# Fitting an antibody to a lysine-rich face of ARHGAP19

A lysine presents a binder with two kinds of chemistry: a positive tip that likes water or an acid, and a hydrocarbon stem that can lie against a ring. This largely helical site on chicken Rho GTPase-activating protein 19 (ARHGAP19) is crowded with lysines, interspersed with acidic and neutral polar residues. An antibody that covers it has to compensate these groups for the water they lose.

Target sequence: MSLKRKEKGVVFGSPLTEEGIAQVSQLIEYLHKNLRAEGLFRVPGNSIRQQILKDALNSGTDIDLDSGEFHSNDVATLLKMFLGELPEPLLTHKHFHAHLKIADLTLFDEKGNKTSTPDKERQIEALQLLFLILPAPNRSLLKLLLDLLYQTAKKQDKNKMSAHNLALMFAPHILWPRNVTANDLQENITKLNNGVTFMIKHSQKLF

Starting antibody Fv: VH: EVQLVQSGAEVKKPGESLKISCKGSGYSFTVYWIEWVRQMPGKGLEWMGEIHPDDSDTQYEKNFKGQVTISADKSISTAYLQWSSLKASDTAMYYCARQEWDYYFDYWGQGTLVTVSS VL: EIVLTQSPGTLSLSPGERATLSCRSSQSLVYSEGFTYLHWYQQKPGQAPRLLIYEVSNRFSGIPDRFSGSGSGTDFTLTISRLEPEDFAVYYCMQGTHYPLTFGGGTKVEIK

A model of the two together, with the target as the first chain:
Amino acid sequence: MSLKRKEKGVVFGSPLTEEGIAQVSQLIEYLHKNLRAEGLFRVPGNSIRQQILKDALNSGTDIDLDSGEFHSNDVATLLKMFLGELPEPLLTHKHFHAHLKIADLTLFDEKGNKTSTPDKERQIEALQLLFLILPAPNRSLLKLLLDLLYQTAKKQDKNKMSAHNLALMFAPHILWPRNVTANDLQENITKLNNGVTFMIKHSQKLF
Amino acid sequence: EVQLVQSGAEVKKPGESLKISCKGSGYSFTVYWIEWVRQMPGKGLEWMGEIHPDDSDTQYEKNFKGQVTISADKSISTAYLQWSSLKASDTAMYYCARQEWDYYFDYWGQGTLVTVSS
Amino acid sequence: EIVLTQSPGTLSLSPGERATLSCRSSQSLVYSEGFTYLHWYQQKPGQAPRLLIYEVSNRFSGIPDRFSGSGSGTDFTLTISRLEPEDFAVYYCMQGTHYPLTFGGGTKVEIK
């Protein structure tokens, strides 16, 4: 008997759906149980084991991630790969410049001059609004992702991964412009990383 | 407004037990570490340890480990510092403070003066 | 165990003068990717400490712009560009890069 594959068949490289989120949630759930792994999300996994996991997710096959056959770095790398292979970034092309402007919101000194200190309250408000207008699948996965990264960063004394280190690993996988030149990317990469760092640190206030 | 309000000053004798408190208000108590800092009379600041109220994850400085107990009751937004048997050398000001990220203490309690004398 | 050595121990100055306070660490305080968890606190007589500067050079909310921090690696400086009467206090540096968290011994800034 030939069974029809899930509605889209392939999860990686396809537009984000609720079914795709359900498949990737297995990876996220596993990673919540492994937050103490040193270098999580920075240290690469094994490419062969990653391909096995990728094939299983694409086929809908259940895999026991707790079996001991897979390393947390395999699962962490696969999560980054899933996000980076989306046809459009999780945070969407439409909002790329909005994220740059939000990351540039800073406090003013006693004389009314702009400082380099982030304006936490204004950035939180702006991100709350941007997240509310994301497509529903994007917002749902973004919440799961930021909750995971927040909890990973909370354990940085064990895993050695600060919120900033996690942002360096994840920013290029969740936010890129539609028409990027090398100069545009270089000029904005610090703002993008700072913006994602802020999202991780304050994720519990953003949803 | 963020506040950390500590219990009042204590005058104790050596060998007595003591539990002092630090109550947080105006913020989400379970998001922040609570830090304990000792200041002996005329001396500087000494980090004693910390607790995350959400999961009770606790760290102690080595000389305070086994000498004090740090705990929290998240249902009433309160952290505690406790001695089972006070010594005269425990006479000091004790501060609580909160920390979310990057190991800086943004808000401090007013302090609890503990005096241990016979 | 990271030792933070603050100098001078006491700094006697008049209002309007520039204060320069040093904090030196026994080891590098660079965490990773260049981030440095070196912070500055002010303690006035009879009061709790308050945060002034976090991560070397970032002014905390509500802290006047006459306070600035600088430094890298093992050597750090707090500068008060023009002392005000309310700035006469003890100043502590603190590091969070390595457990246990440690404070410097303090610099007392007093009126000449």

All structures here are computer models, and all binding effects are predicted from them rather than measured. Antibody residues are marked heavy or light, and unmarked residues belong to the target. Numbering runs sequentially along each chain. Each trial mutates the template, meaning the best design so far, and is compared with it.

## The heavy-chain loops around Lys154

Trial 1 changes heavy Val31 to Lys and heavy His52 to Asp, and predicted binding is weaker. Heavy Lys31 hydrogen-bonds through its backbone to Tyr150, which the valine only grazes. Heavy Asp52 replaces the histidine's packing against Lys154 with salt bridges to Lys154 and Lys155. However, the antibody shifts, and heavy Gln59, Trp101 and Tyr103 lose contacts with Asp157, Lys154 and Gln156, respectively. Those losses may outweigh the new bonds, though neither mutation can be blamed alone. Both are dropped.

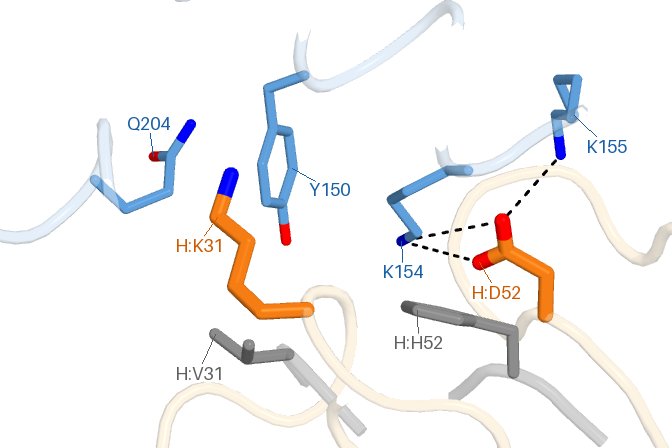
Heavy Val31 to Lys and heavy His52 to Asp, with old side chains gray, new ones orange, and the target's Tyr150, Lys154, Lys155 and Gln204 blue. Dashes in these pictures mark polar contacts in a single prediction; the text goes by what most predictions agree on, which may be fewer bonds.

Trial 2, heavy Trp101 to Phe, scores below the template. In CDR-H3, the tryptophan lies against Tyr150, Ala153, Lys154 and Lys201 and hydrogen-bonds to the Lys201 backbone. Phenylalanine keeps much of the packing but loses Lys154 and the hydrogen bond, probably because its ring is smaller and has no NH donor. The tryptophan stays.

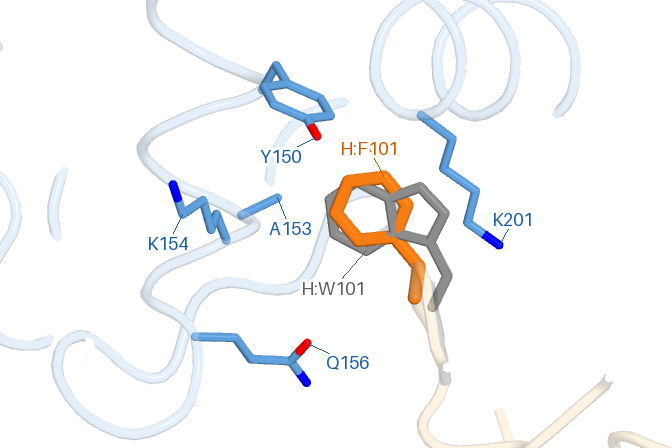
Heavy Trp101 to Phe among Tyr150, Ala153, Lys154, Gln156 and Lys201.

## The polar stretch at Gln156 and Asp157

Trial 3 pairs heavy Gln59 to Met with heavy Tyr103 to Asn and comes out far behind in the prediction. In the template, heavy Gln59 hydrogen-bonds to Asp157 and heavy Tyr103 rests against Gln156. Methionine lacks the donor and asparagine lacks the ring, but the variant cannot be placed reliably on the target, so the cause is uncertain. Neither mutation is kept.

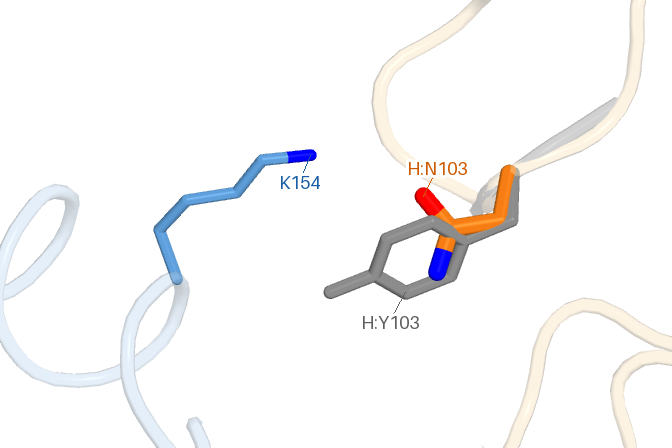
Heavy Tyr103 to Asn near Lys154, with the old binder laid onto the new pose.

Trial 4 pairs heavy Gln59 to Lys with light Phe35 to Asn and is predicted to strengthen binding. In CDR-H2, the hydrogen bond to Asp157 becomes a salt bridge, although the new lysine sits near the like-charged Lys158. In CDR-L1, ring packing against His164 gives way to a hydrogen bond with Ser162. Light Tyr31 and light Tyr37 also gain hydrogen bonds to Gln156, while heavy Asp57 loses its bridge to Lys155. The credit cannot be divided here, and both mutations enter the template.

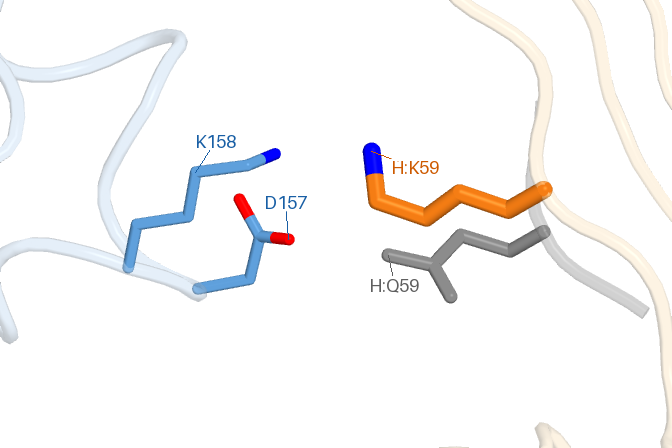
Heavy Gln59 to Lys beside Asp157 and Lys158.

In trial 5, heavy Tyr103 to Lys is expected to reduce affinity sharply. It removes the ring that meets Gln156 and brings a positive charge toward an already positive surface. Either could matter, but there is no trustworthy model of the complex to check. The tyrosine remains.

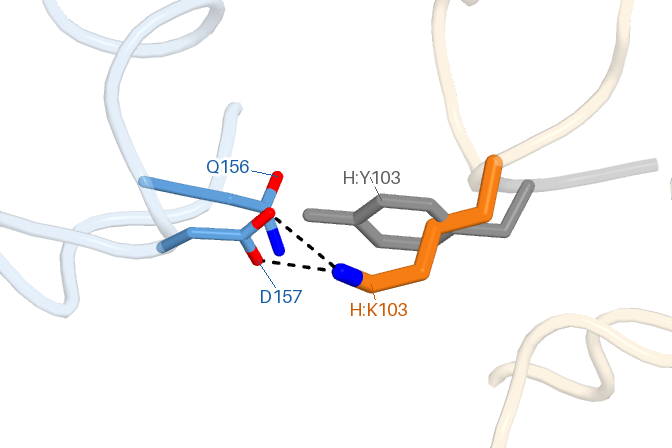
Heavy Tyr103 to Lys near Gln156 and Asp157.

Trial 6, heavy Lys59 to Pro, scores far below the template and is set aside. Proline cannot pair with Asp157, and its constrained backbone may distort the end of CDR-H2. This is chemical inference, since the variant's placement is unreliable.

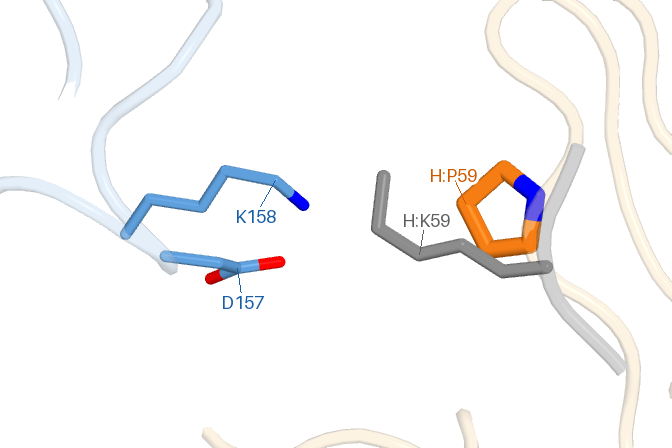
Heavy Lys59 to Pro, shown with Asp157 and Lys158.

## CDR-H2 and CDR-L1, from Lys154 to Asn165

Trial 7 makes heavy His52 to Asp on its own, and it is predicted to weaken binding. The histidine now only brushes Lys154, whereas aspartate bridges to Lys154 and Lys155. Across the interface, though, light Tyr31 loses its hydrogen bond to the Gln156 backbone and light Ser32 loses its bond to Asn165. The new ion pairs may not repay those losses and the cost of stripping water from a carboxylate. The template is unchanged.

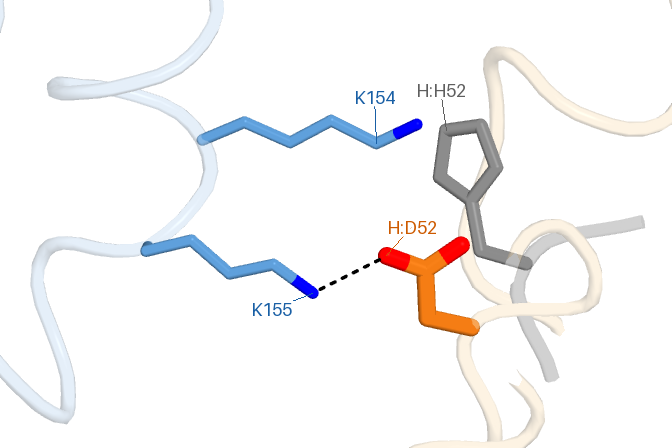
Heavy His52 to Asp beside Lys154 and Lys155.

With light Asn35 to Leu in trial 8, predicted binding is probably weaker. Leucine gives up the Ser162 hydrogen bond and leans on His164, as the original phenylalanine does. Contacts appear elsewhere, including a salt bridge from light Arg59 to Asp109, so the picture is mixed. A small polar side chain may suit this spot better, and asparagine is retained.

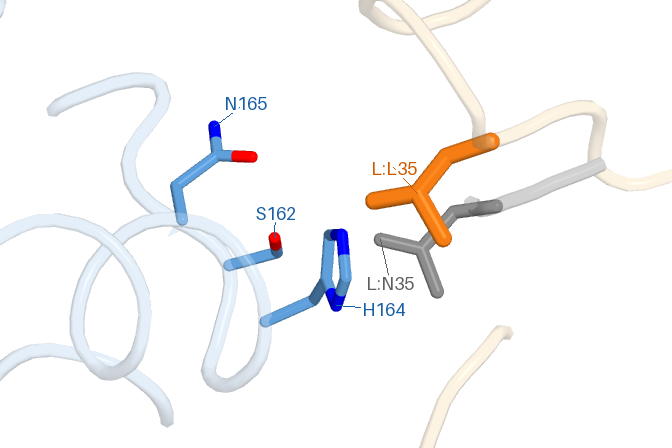
Light Asn35 to Leu near Ser162, His164 and Asn165.

Trial 9, heavy His52 to Tyr, comes out ahead in the prediction. The larger ring turns a glancing contact with Lys154 into packing, and light Tyr31 moves its hydrogen bond from the backbone of Gln156 to the side chain. Set beside the aspartate result, this suggests that covering the lysine is worth more here than pairing with its charge. Heavy Tyr52 joins the template.

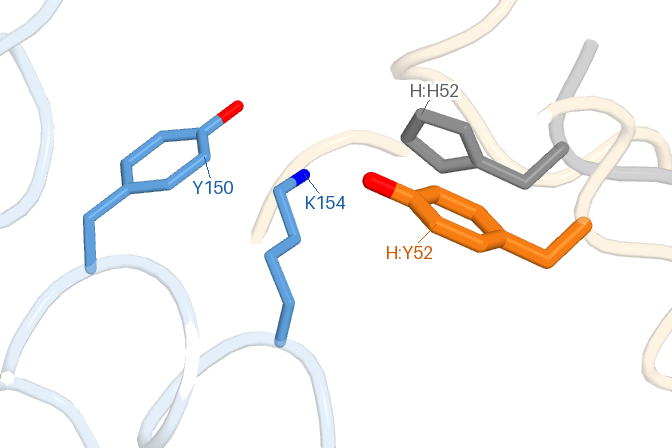
Heavy His52 to Tyr beside Tyr150 and Lys154.

In trial 10, light Tyr31 to Gln leaves predicted binding about the same. Glutamine preserves the hydrogen bond to the Lys160 backbone but loses the tyrosine's bond to Gln156 and its packing against Gln156 and Lys160. New contacts from heavy Tyr103 to Asp157 and from light Glu33 to Arg42 may compensate. The template keeps tyrosine.

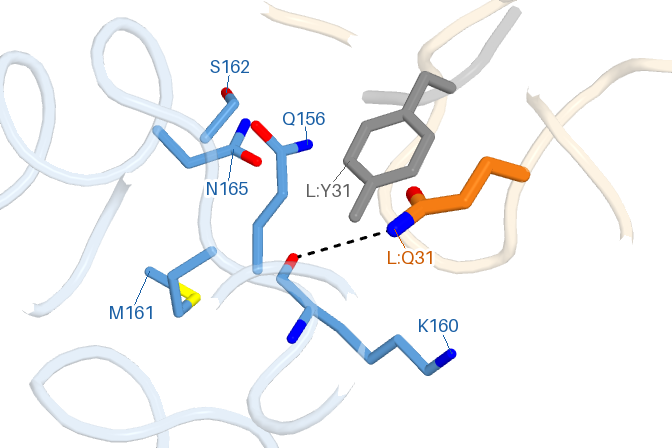
Light Tyr31 to Gln with Gln156, Lys160, Met161, Ser162 and Asn165.

## The Tyr150 patch and the surrounding charges

Trial 11, heavy Val31 to Asn, is expected to enhance affinity. In the template, this CDR-H1 valine offers only a backbone hydrogen bond to Lys154. Asparagine bonds through its backbone to Tyr150, settles against Tyr150 and Gln204, and hydrogen-bonds to Gln151, while light Tyr31 loses its bond to Gln156. The lysine of trial 1 also makes the Tyr150 bond, so the short amide's own contacts are a plausible source of the gain. Heavy Asn31 is carried forward.

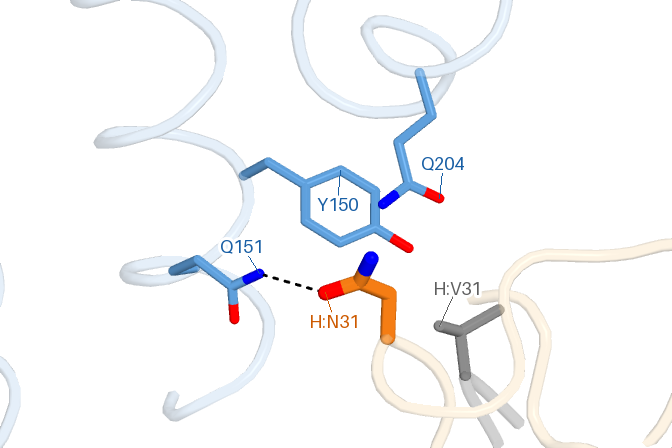
Heavy Val31 to Asn among Tyr150, Gln151 and Gln204.

Trial 12 combines heavy Glu100 to Asn with light Tyr54 to His, and predicted binding is much weaker. Heavy Glu100 forms a salt bridge with Lys120 and bonds through its backbone to Lys154, whereas light Tyr54, in the framework, only skims Thr117 and Pro118. The lost charge is a natural suspect, but the mutations are not tested separately and the variant has no dependable pose. Both are discarded.

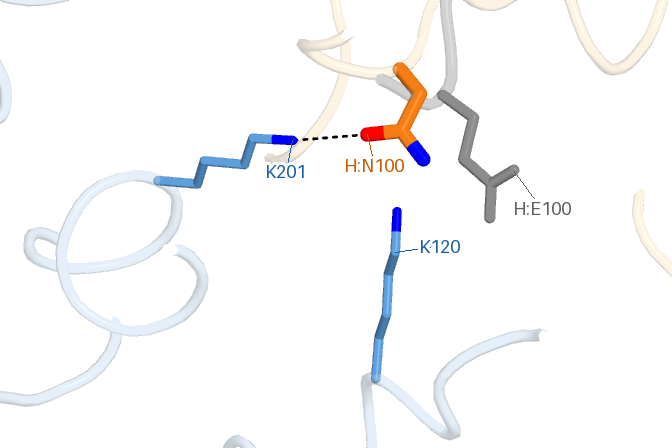
Heavy Glu100 to Asn near Lys120 and Lys201, with the old binder laid onto the new pose.

Trial 13, heavy Lys59 to Arg, scores about level with the template. Arginine maintains the Asp157 salt bridge and adds packing against Lys158, at the price of bringing like charges together. Heavy Asp57 loses both its bridge to Lys158 and its unfavorable closeness to Asp157. These effects may cancel, and lysine stays.

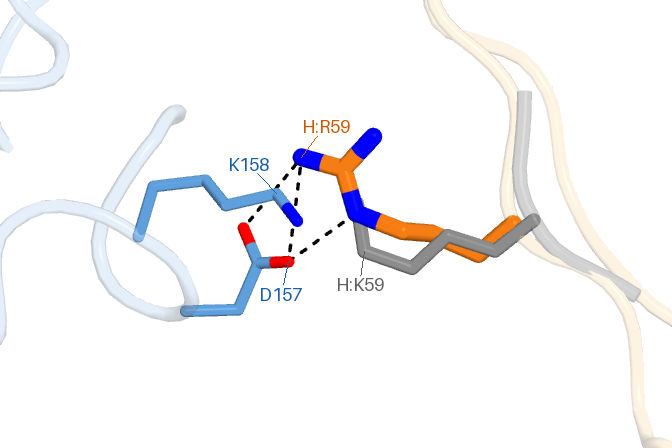
Heavy Lys59 to Arg beside Asp157 and Lys158.

In trial 14, heavy Asp57 to Tyr is predicted to weaken binding greatly. This CDR-H2 aspartate forms salt bridges with Arg36, Lys155 and Lys158, while tyrosine merely lies against Arg36. Heavy Asp55 picks up a bridge to Arg36, but heavy Tyr52 loses Lys155 and light Asn35 loses Ser162. This basic cluster appears to need a countercharge more than a ring, and the aspartate is kept.

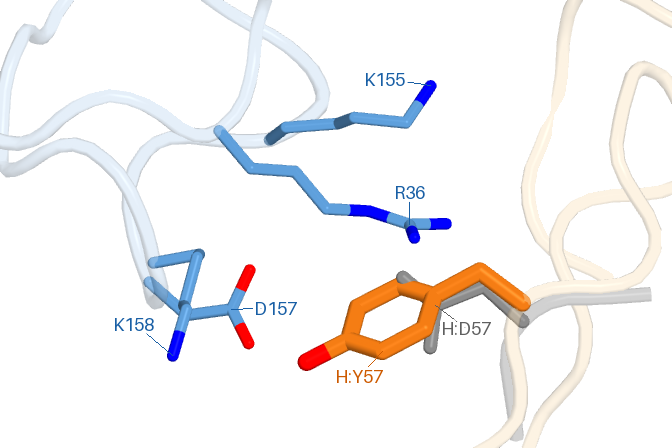
Heavy Asp57 to Tyr among Arg36, Lys155, Asp157 and Lys158.

## The whole interface

The best design is the template from trial 11, which scores far above the start and has a confidently modelled interface. It carries heavy Val31 to Asn, heavy His52 to Tyr, heavy Gln59 to Lys and light Phe35 to Asn.

Final antibody Fv: VH: EVQLVQSGAEVKKPGESLKISCKGSGYSFTNYWIEWVRQMPGKGLEWMGEIYPDDSDTKYEKNFKGQVTISADKSISTAYLQWSSLKASDTAMYYCARQEWDYYFDYWGQGTLVTVSS VL: EIVLTQSPGTLSLSPGERATLSCRSSQSLVYSEGNTYLHWYQQKPGQAPRLLIYEVSNRFSGIPDRFSGSGSGTDFTLTISRLEPEDFAVYYCMQGTHYPLTFGGGTKVEIK

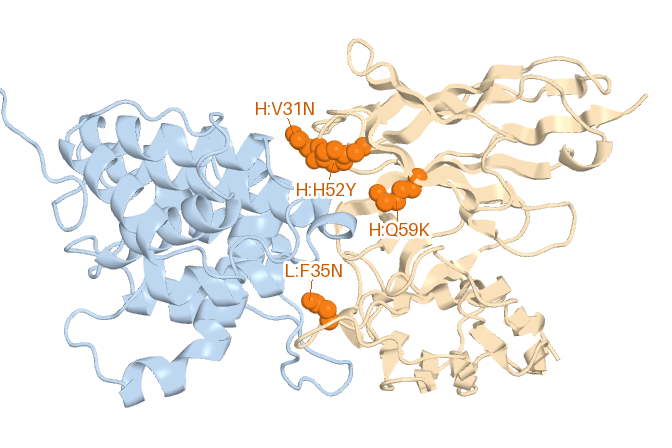
The final complex, with the target pale blue, the binder pale orange, and side chains that differ from the start as orange spheres.

The predictions favor aromatic side chains along the target's Tyr150 to Gln156 stretch: tryptophan at heavy 101, tyrosine at heavy 52 over Lys154 and Lys155, and tyrosine at heavy 103 against Gln156. They favor a short amide at heavy 31 for Gln151, and probably another at light 35 for Ser162. Light 31 accepts either tyrosine or glutamine.

Charge is favored at particular places: an acid at heavy 57 for the basic cluster, lysine or arginine at heavy 59 for Asp157 and, less certainly, an acid at heavy 100 for Lys120. The predictions argue against shrinking heavy Trp101, removing the ring of heavy Tyr103, or putting proline at heavy 59. They also warn against answering every lysine with an acid: on this surface, aspartate scores above tyrosine at heavy 57, while tyrosine scores above aspartate at heavy 52.